# Reading the Face of a Listeria Iron-Transport Protein

## The surface under the binder

The target is ferrous iron transport protein A from Listeria. The binder, an antibody Fv, covers two neighboring stretches of strand: G11, E12 and Y13 in one, K44 and Q45 in the other. It also covers a third stretch around Y61 and S63, the nearby loops at I10, P52 and G59, and the helix residue R29. The heavy chain (HC) sits mostly over G11, K44 and Q45, the light chain (LC) mostly around Y61.

Binder residues carry HC or LC here; residues without a prefix are the target's. Numbering runs straight along each chain, not by an antibody scheme. Every structure and outcome below is a model's prediction, and no experiment has yet checked any of them.

Target: MSKQLNQAVIGEYVTITSLHITNPKLEKRLLSLGCKEGCEICIKQKGLFGGPCTFETKGQYISIRNCDACDIMVEVR

Starting design: VH: EVKLHQSGAELVNPGASVKISCKAPGYTDTSRFFEWVKQRPGHGLEWIGEINSLVGKANYNEKFKDKATFTADTSSNTAYMQLSSLTSDDSAVYYCAKDLLNYWGQGTTVTVSS VL: DIELTQSPSSMYASLGERVTITCKASQDIDENVNWFQQKPGKSPKTLIYHADNLMDGVPSRFSGSGSGQDYSLIISSLEFEDMGIYYCLQFVTLPFTFGGGTKLELK

Modelled complex:
Amino acid sequence: MSKQLNQAVIGEYVTITSLHITNPKLEKRLLSLGCKEGCEICIKQKGLFGGPCTFETKGQYISIRNCDACDIMVEVR
Amino acid sequence: EVKLHQSGAELVNPGASVKISCKAPGYTDTSRFFEWVKQRPGHGLEWIGEINSLVGKANYNEKFKDKATFTADTSSNTAYMQLSSLTSDDSAVYYCAKDLLNYWGQGTTVTVSS
Amino acid sequence: DIELTQSPSSMYASLGERVTITCKASQDIDENVNWFQQKPGKSPKTLIYHADNLMDGVPSRFSGSGSGQDYSLIISSLEFEDMGIYYCLQFVTLPFTFGGGTKLELK
């Protein structure tokens, strides 16, 4: 069952099931890393009180606002 | 203030090994990563690596891949770093940290006798 | 590896003075930067995470700013307790790397 990125457990590996990115900067960063549906990622940090969430793919760390995390759907494999 | 508790100071002979522990408070800690940092006088801070305590996967700084080994015990919320084949260059204060280095332990001083 | 260059390496400042410490990265680190304070004999303490987010319990006189390759830690009005060494860290790619530190001393 798919869930939003910010609902994933820190440290578990998840697979992106859909991307509906509204933030153009985030979209370009994901594209440059080749990170699309089917990409495996790991949540490294969840920010409190609207602070950024950080996930990792292929040794690269991507920090996003919690509002942008809703644009990324994932599932545990 | 979240406090990580590290094991005490070690005085060891060259060629020996040491194992440093780092215990995090369990009931409020949702971070699954422990990170390790070395500090020598005059050399600043060096990131040694990290361990994902949920799955047991470690990532090492290449400089330390043959020196440090990480393990974790999820039941006690404790991480360990073993340092092997110690030389005088390994004499340092070693810190553990969590949450992308937002919370730090008190440090463990390792002294390798000459 | 990403190199972080802190400036200045050391400085003297007076109580009440505005202090700025800079951290320049060898490549874009996408605001994936933390700032730490270390007092003599103590472990590092995180002040700022993700470039400009103040850690809980850190005085509001501390702030962070920057983007791309250029970041700053600012103390709006220096207090005696702010003496120590300040470090930046990048966490955009492995291995994570620290700046060389900035020693802040009372004038």

The starting design is the first current lead, and each round is compared with the lead of the moment.

## The Y61 strand and the I10 edge

Round 1. LC D30 forms salt bridges with K25 and R29, while LC N32 hydrogen-bonds to S63 and to the backbone of Y61. Does predicted binding rise after the paired swaps LC D30A and LC N32Y?

Result: No, it is predicted to stay flat, and the lead stands. A30 only grazes R29, but Y32 lies against R29, Y61, I62 and S63 and hydrogen-bonds to the backbone of S63. The tyrosine's broad surface may make up for the lost charge pairs, though the two swaps can't be separated here.

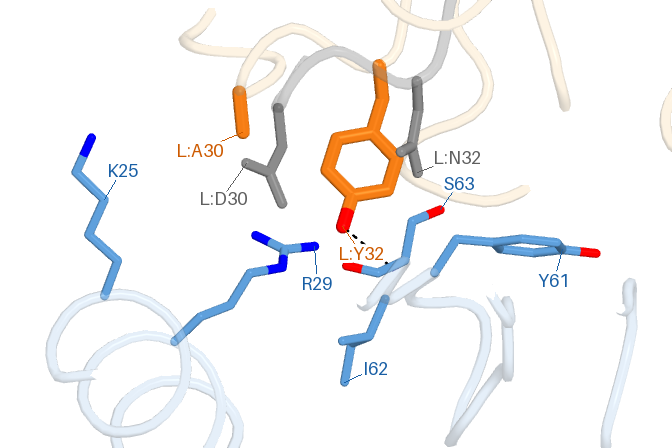
LC N32Y and LC D30A, with target residues K25, R29, Y61, I62 and S63; old side chains are gray, new ones orange and the target's blue. Dashes in these pictures mark polar contacts in a single prediction; some don't hold up in repeat predictions, and the text doesn't count them.

Round 2. HC F33 rests against I10, G11 and K44. LC Y49 makes only slight contact with L48 and P52. If I introduce HC F33Y together with LC Y49V, does modelled binding go down?

Result: Yes, it drops a long way in the prediction, and the lead stands. The model finds no placement it trusts, so there are no new contacts to read, and this round can't say which swap does the harm.

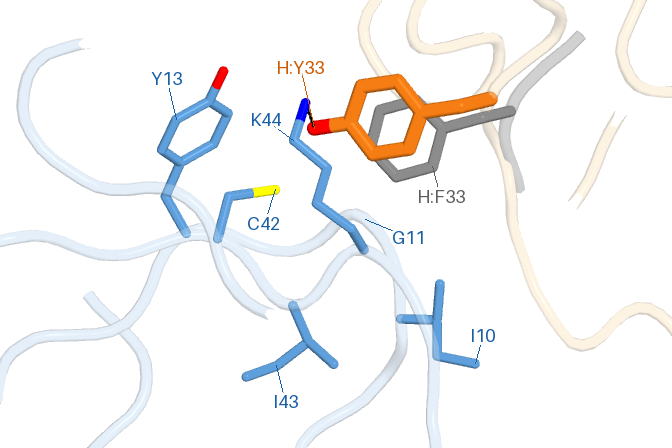
HC F33Y, with target residues I10, G11, Y13, C42, I43 and K44.

Round 3. HC K57 just brushes Y13. LC T93 hydrogen-bonds to Q60 and to the backbone of G59. What do HC K57E and LC T93S, made together, do to predicted affinity for the target?

Result: They leave it about where it was, and the lead stands. E57 now hydrogen-bonds to Y13 and lies against it, while S93 keeps only faint contact with G59, Q60 and Y61. A gain on one chain may be offsetting a loss on the other.

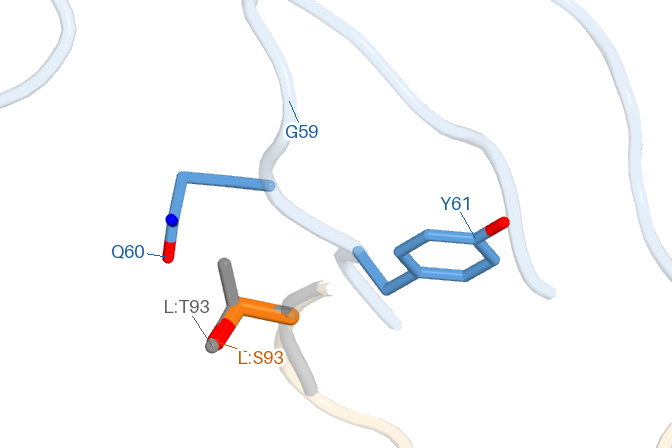
LC T93S, with target residues G59, Q60 and Y61.

Round 4. Now HC F33Y comes alone, with F33 still seated against I10, G11 and K44. Does predicted binding rise after this single swap?

Result: No, it is predicted to fall far, and the lead stands. Again no trustworthy pose appears. Tyrosine is phenylalanine plus a hydroxyl, so the likely problem is a polar group placed where the old ring met greasy I10. This swap is enough for a large loss by itself; LC Y49V remains unjudged.

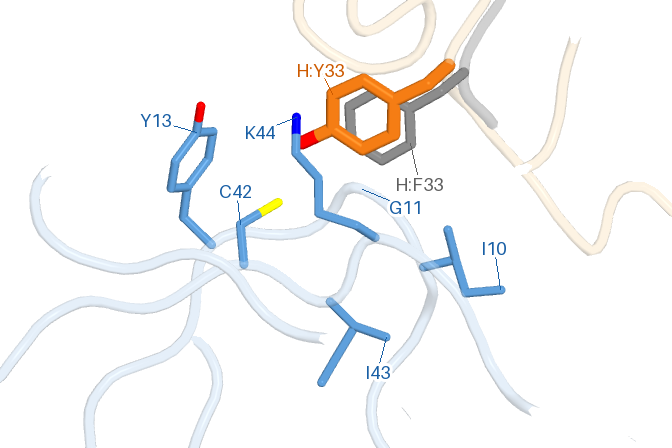
HC F33Y as a single swap, with target residues I10, G11, Y13, C42, I43 and K44.

## The middle, from Q45 to Y61

Round 5. HC L100, in the third heavy-chain loop, lies against Q45 and T54. If I introduce HC L100D, does modelled binding go down?

Result: Yes, it drops sharply in the prediction, and the lead stands. The model offers no reliable pose. Aspartate is smaller and charged, so it probably can't replace leucine's nonpolar contact.

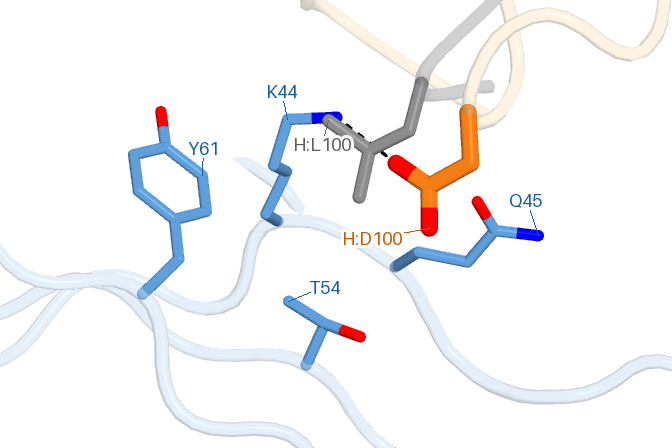
HC L100D, with target residues K44, Q45, T54 and Y61.

Round 6. LC F96 sits against the ring of Y61. What does LC F96L do to predicted affinity?

Result: It leaves it essentially alone, and the lead stands. L96 still rests on Y61. HC L100 now reaches Y61 as well, and LC L94 gains contact with G59, while LC N32 loses its hydrogen bond to the Y61 backbone. Leucine is also nonpolar, which is probably why it can stand in for the ring.

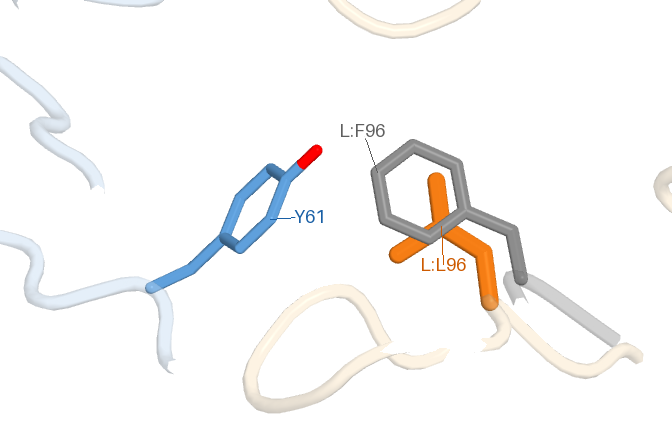
LC F96L, with target residue Y61.

Round 7. HC E50 forms a salt bridge with K44 and a hydrogen bond to Y61. LC N32 holds S63 and the backbone of Y61. Does predicted binding rise after HC E50S and LC N32Y together?

Result: No, a large fall is predicted, and the lead stands. No confident placement comes back. LC N32Y also took part in round 1, where the prediction stayed level, so suspicion leans toward HC E50S: serine has no charge to offer K44. The pairing keeps that short of proof.

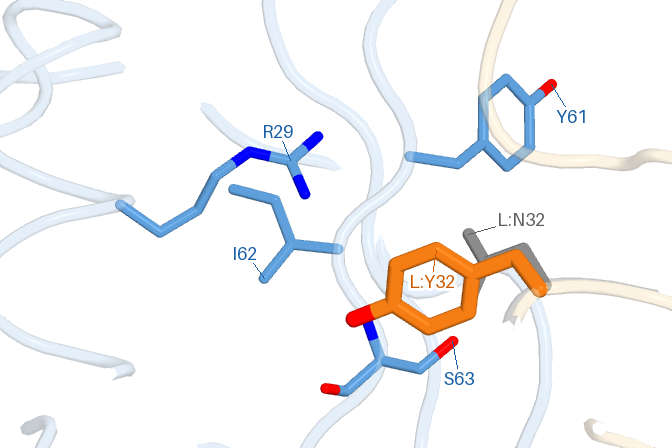
LC N32Y laid onto the earlier design's pose, with target residues R29, Y61, I62 and S63.

Round 8. HC N102 comes near Q45 without much contact. If I introduce HC N102T, does modelled binding go down?

Result: No, it is predicted to hold steady, and the lead stands. T102 hydrogen-bonds to Q45, and HC L100 gains contact with K44. The contacts don't explain why these additions bring no benefit.

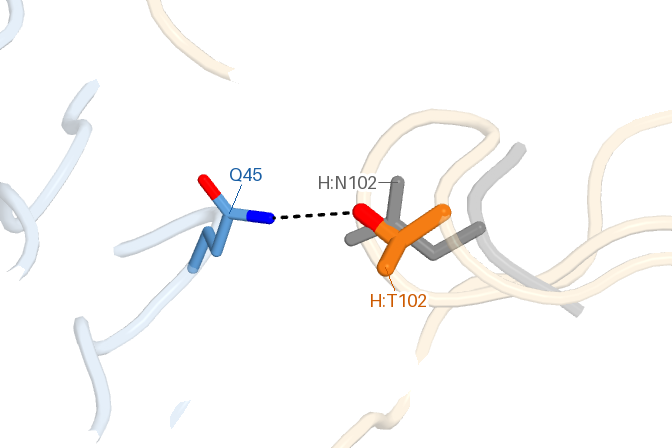
HC N102T, with target residue Q45.

## The R29 side and the I10 edge

Round 9. LC D30 still has its salt bridges to K25 and R29. What does LC D30T do to predicted affinity for the target?

Result: It raises it by a clear margin, and the design with T30 becomes the current lead. T30 merely skims R29. LC H50 gives up hydrogen bonds to Q45 and T54 but now rests on S63, and LC N32 loses its bond to S63. That list is mostly losses, so the contacts don't explain the gain.

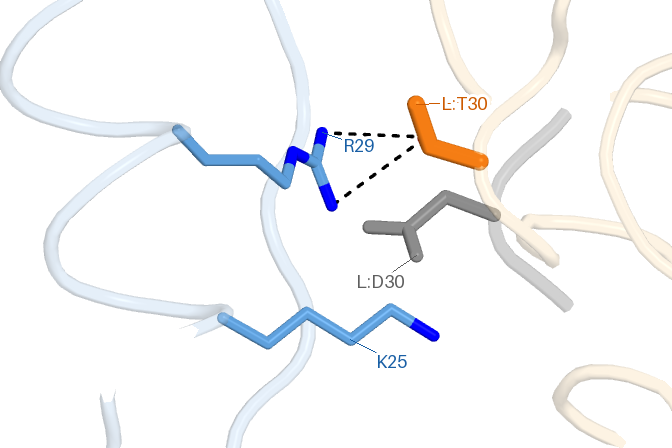
LC D30T, with target residues K25 and R29.

Round 10. In this lead, LC H50 rests on S63, and LC V92 pairs backbone to backbone with Y61. Does predicted binding rise after LC H50M and LC V92Y together?

Result: No, it is predicted to fall far, and the lead stands. Yet the pose is confident and looks busy. M50 touches P52, S63 and R65. Y92 keeps the backbone pairing, lies against R29 and hydrogen-bonds to it. On the heavy chain, N52 loses contact with G11 and D99 loses a hydrogen bond to Q45. Tyrosine's bulk may disturb that side, but the contacts don't settle it, and the swaps came as a pair.

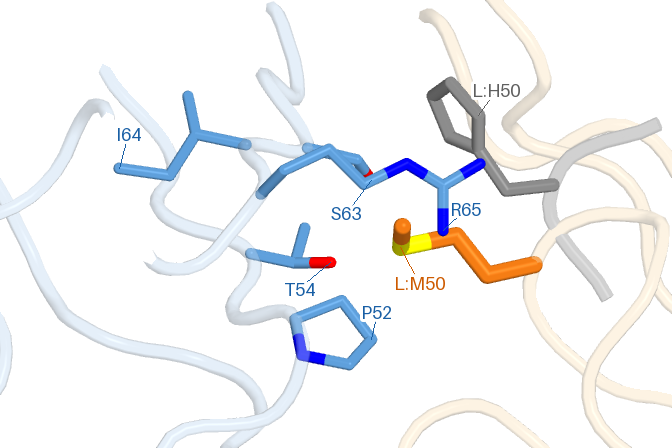
LC H50M, with target residues P52, T54, S63, I64 and R65.

Round 11. HC R32 lies against I10, and HC F33 against I10, G11 and K44. If I introduce HC R32H and HC F33I, does modelled binding go down?

Result: No, it goes up clearly in the prediction, and this pair joins T30 in the current lead. I33 keeps all three of F33's contacts, while H32 makes only light contact with V9 and I10. HC S31 now meets I10, and HC V55 meets Y13. Isoleucine is nonpolar, which plausibly suits I10, but the pair shares the credit.

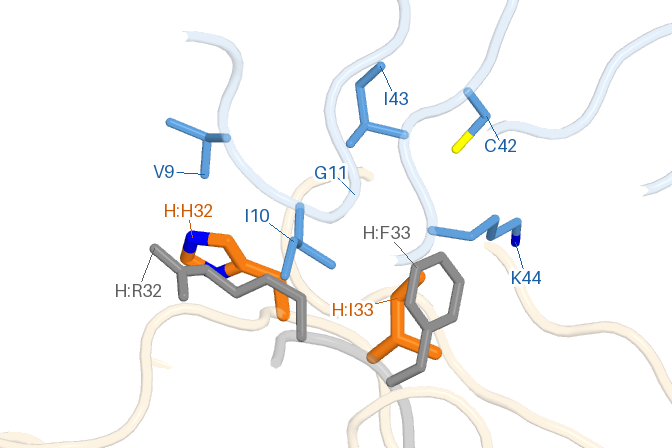
HC F33I and HC R32H, with target residues V9, I10, G11, C42, I43 and K44.

Round 12. HC S31 touches I10. HC L100 now covers K44, Q45, T54 and Y61. What do HC S31T and HC L100R together do to predicted affinity?

Result: They reduce it severely, and the lead stands. The model has no dependable pose to show. Arginine puts a positive charge where leucine lay beside positive K44, a likely source of trouble, though the share owed to S31T is unknown.

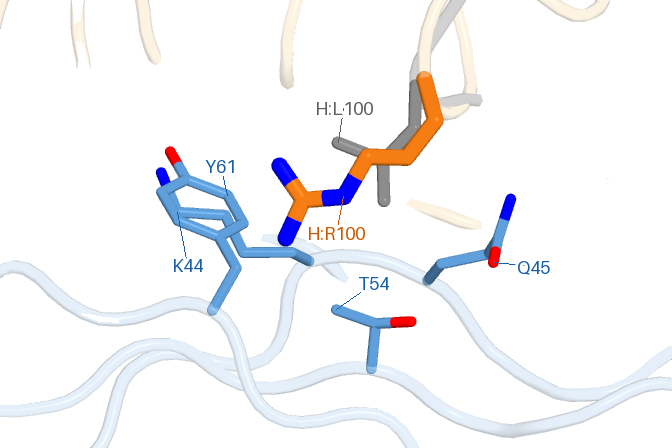
HC L100R laid onto the earlier design's pose, with target residues K44, Q45, T54 and Y61.

## Around G11, P52 and Q60

Round 13. HC L54 covers G11 and E12. LC N32 hydrogen-bonds to the backbone of Y61. Does predicted binding rise after HC L54K and LC N32Q?

Result: No, it is predicted to stay level, and the lead stands. K54 keeps E12 but loses G11. Q32 hydrogen-bonds to R29 and to the backbones of Y61 and S63, and rests on I62 and S63. The longer glutamine's extra reach may be balancing the contact lost at G11.

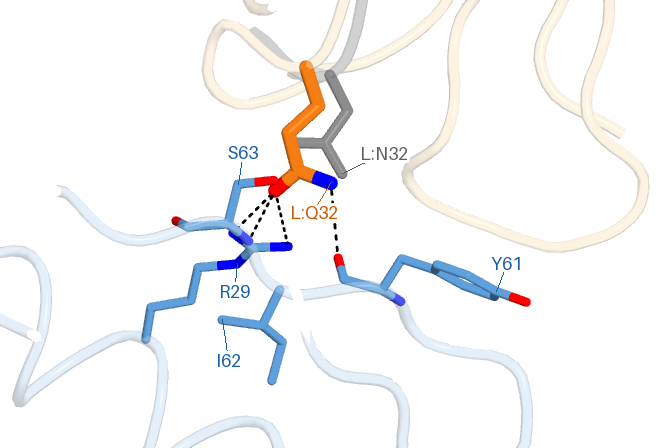
LC N32Q, with target residues R29, Y61, I62 and S63.

Round 14. LC N53 scarcely meets P52, and LC V92 pairs backbone to backbone with Y61. If I introduce LC N53L and LC V92T, does modelled binding go down?

Result: No, it climbs clearly in the prediction, and both swaps enter the current lead. L53 now rests on P52. T92 keeps the backbone pairing and adds a hydrogen bond to R29. Nearby, LC D52 forms a salt bridge with R65. Nonpolar leucine probably suits the proline, but neither swap can claim the gain alone.

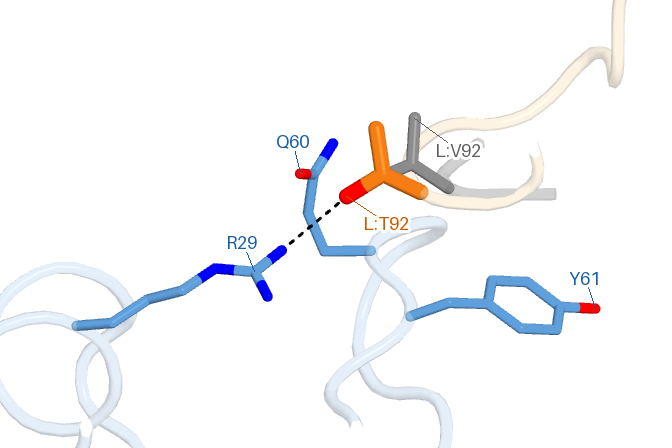
LC V92T, with target residues R29, Q60 and Y61.

Round 15. LC T93 hydrogen-bonds to Q60 and lies against it. What does LC T93E do to predicted affinity?

Result: It leaves it about the same, and the lead stands. E93 keeps the hydrogen bond but loses the broader contact. Q60 is uncharged, so glutamate's charge probably gains little there.

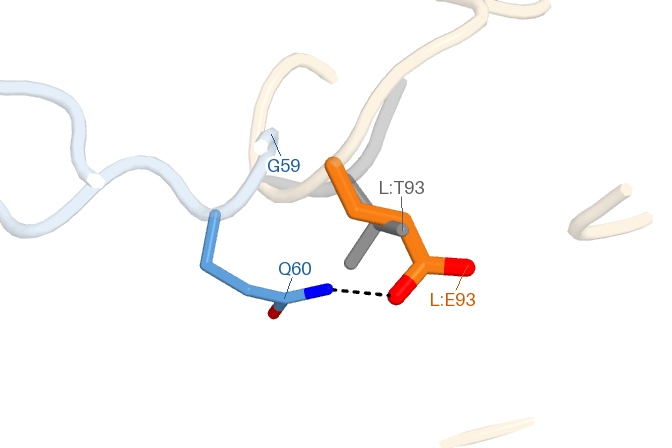
LC T93E, with target residues G59 and Q60.

## What this target wants from a binder

The best design overall is the lead set in round 14. It carries LC D30T, HC R32H, HC F33I, LC N53L and LC V92T, and is predicted to bind far better than the start.

Best design: VH: EVKLHQSGAELVNPGASVKISCKAPGYTDTSHIFEWVKQRPGHGLEWIGEINSLVGKANYNEKFKDKATFTADTSSNTAYMQLSSLTSDDSAVYYCAKDLLNYWGQGTTVTVSS VL: DIELTQSPSSMYASLGERVTITCKASQDITENVNWFQQKPGKSPKTLIYHADLLMDGVPSRFSGSGSGQDYSLIISSLEFEDMGIYYCLQFTTLPFTFGGGTKLELK

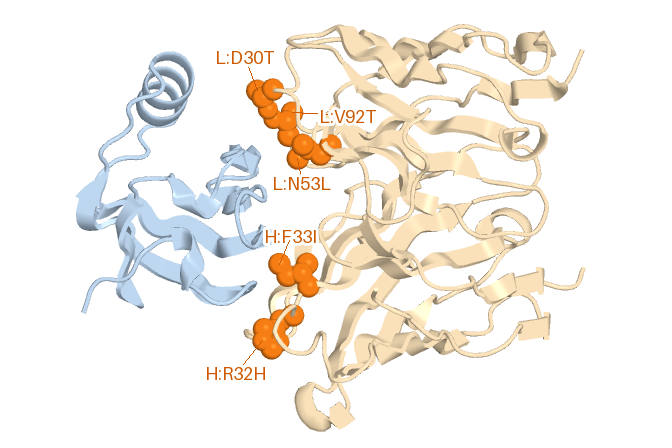
The whole final complex, target in pale blue and binder in pale orange, with side chains that differ from the start shown as orange spheres.

The predictions favor a nonpolar side chain at HC 33, against I10, G11 and K44. Phenylalanine and isoleucine both serve, while tyrosine's hydroxyl is costly. They favor leucine at HC 100, over Q45, T54 and Y61; aspartate fails there alone, and arginine fails in a pair. An acid at HC 50 looks valuable for K44, with some doubt, because its removal was tried only alongside another swap.

On the light chain, the predictions favor an uncharged, small threonine at position 30 over aspartate, despite the lost salt bridges. At position 92 they favor small threonine, which can reach R29, and warn against tyrosine; at 53 they favor leucine over P52. The evidence at 92 and 53 comes from paired swaps. Position 96 needs a nonpolar side chain for Y61, and leucine does as well as phenylalanine.

Other positions look forgiving. LC 93 accepts glutamate, HC 102 accepts threonine, and LC 32 stays level as tyrosine or glutamine in some pairings. The broader caution is that a new contact is no promise of tighter predicted binding: round 10 adds several and falls far, while round 9 loses several and improves.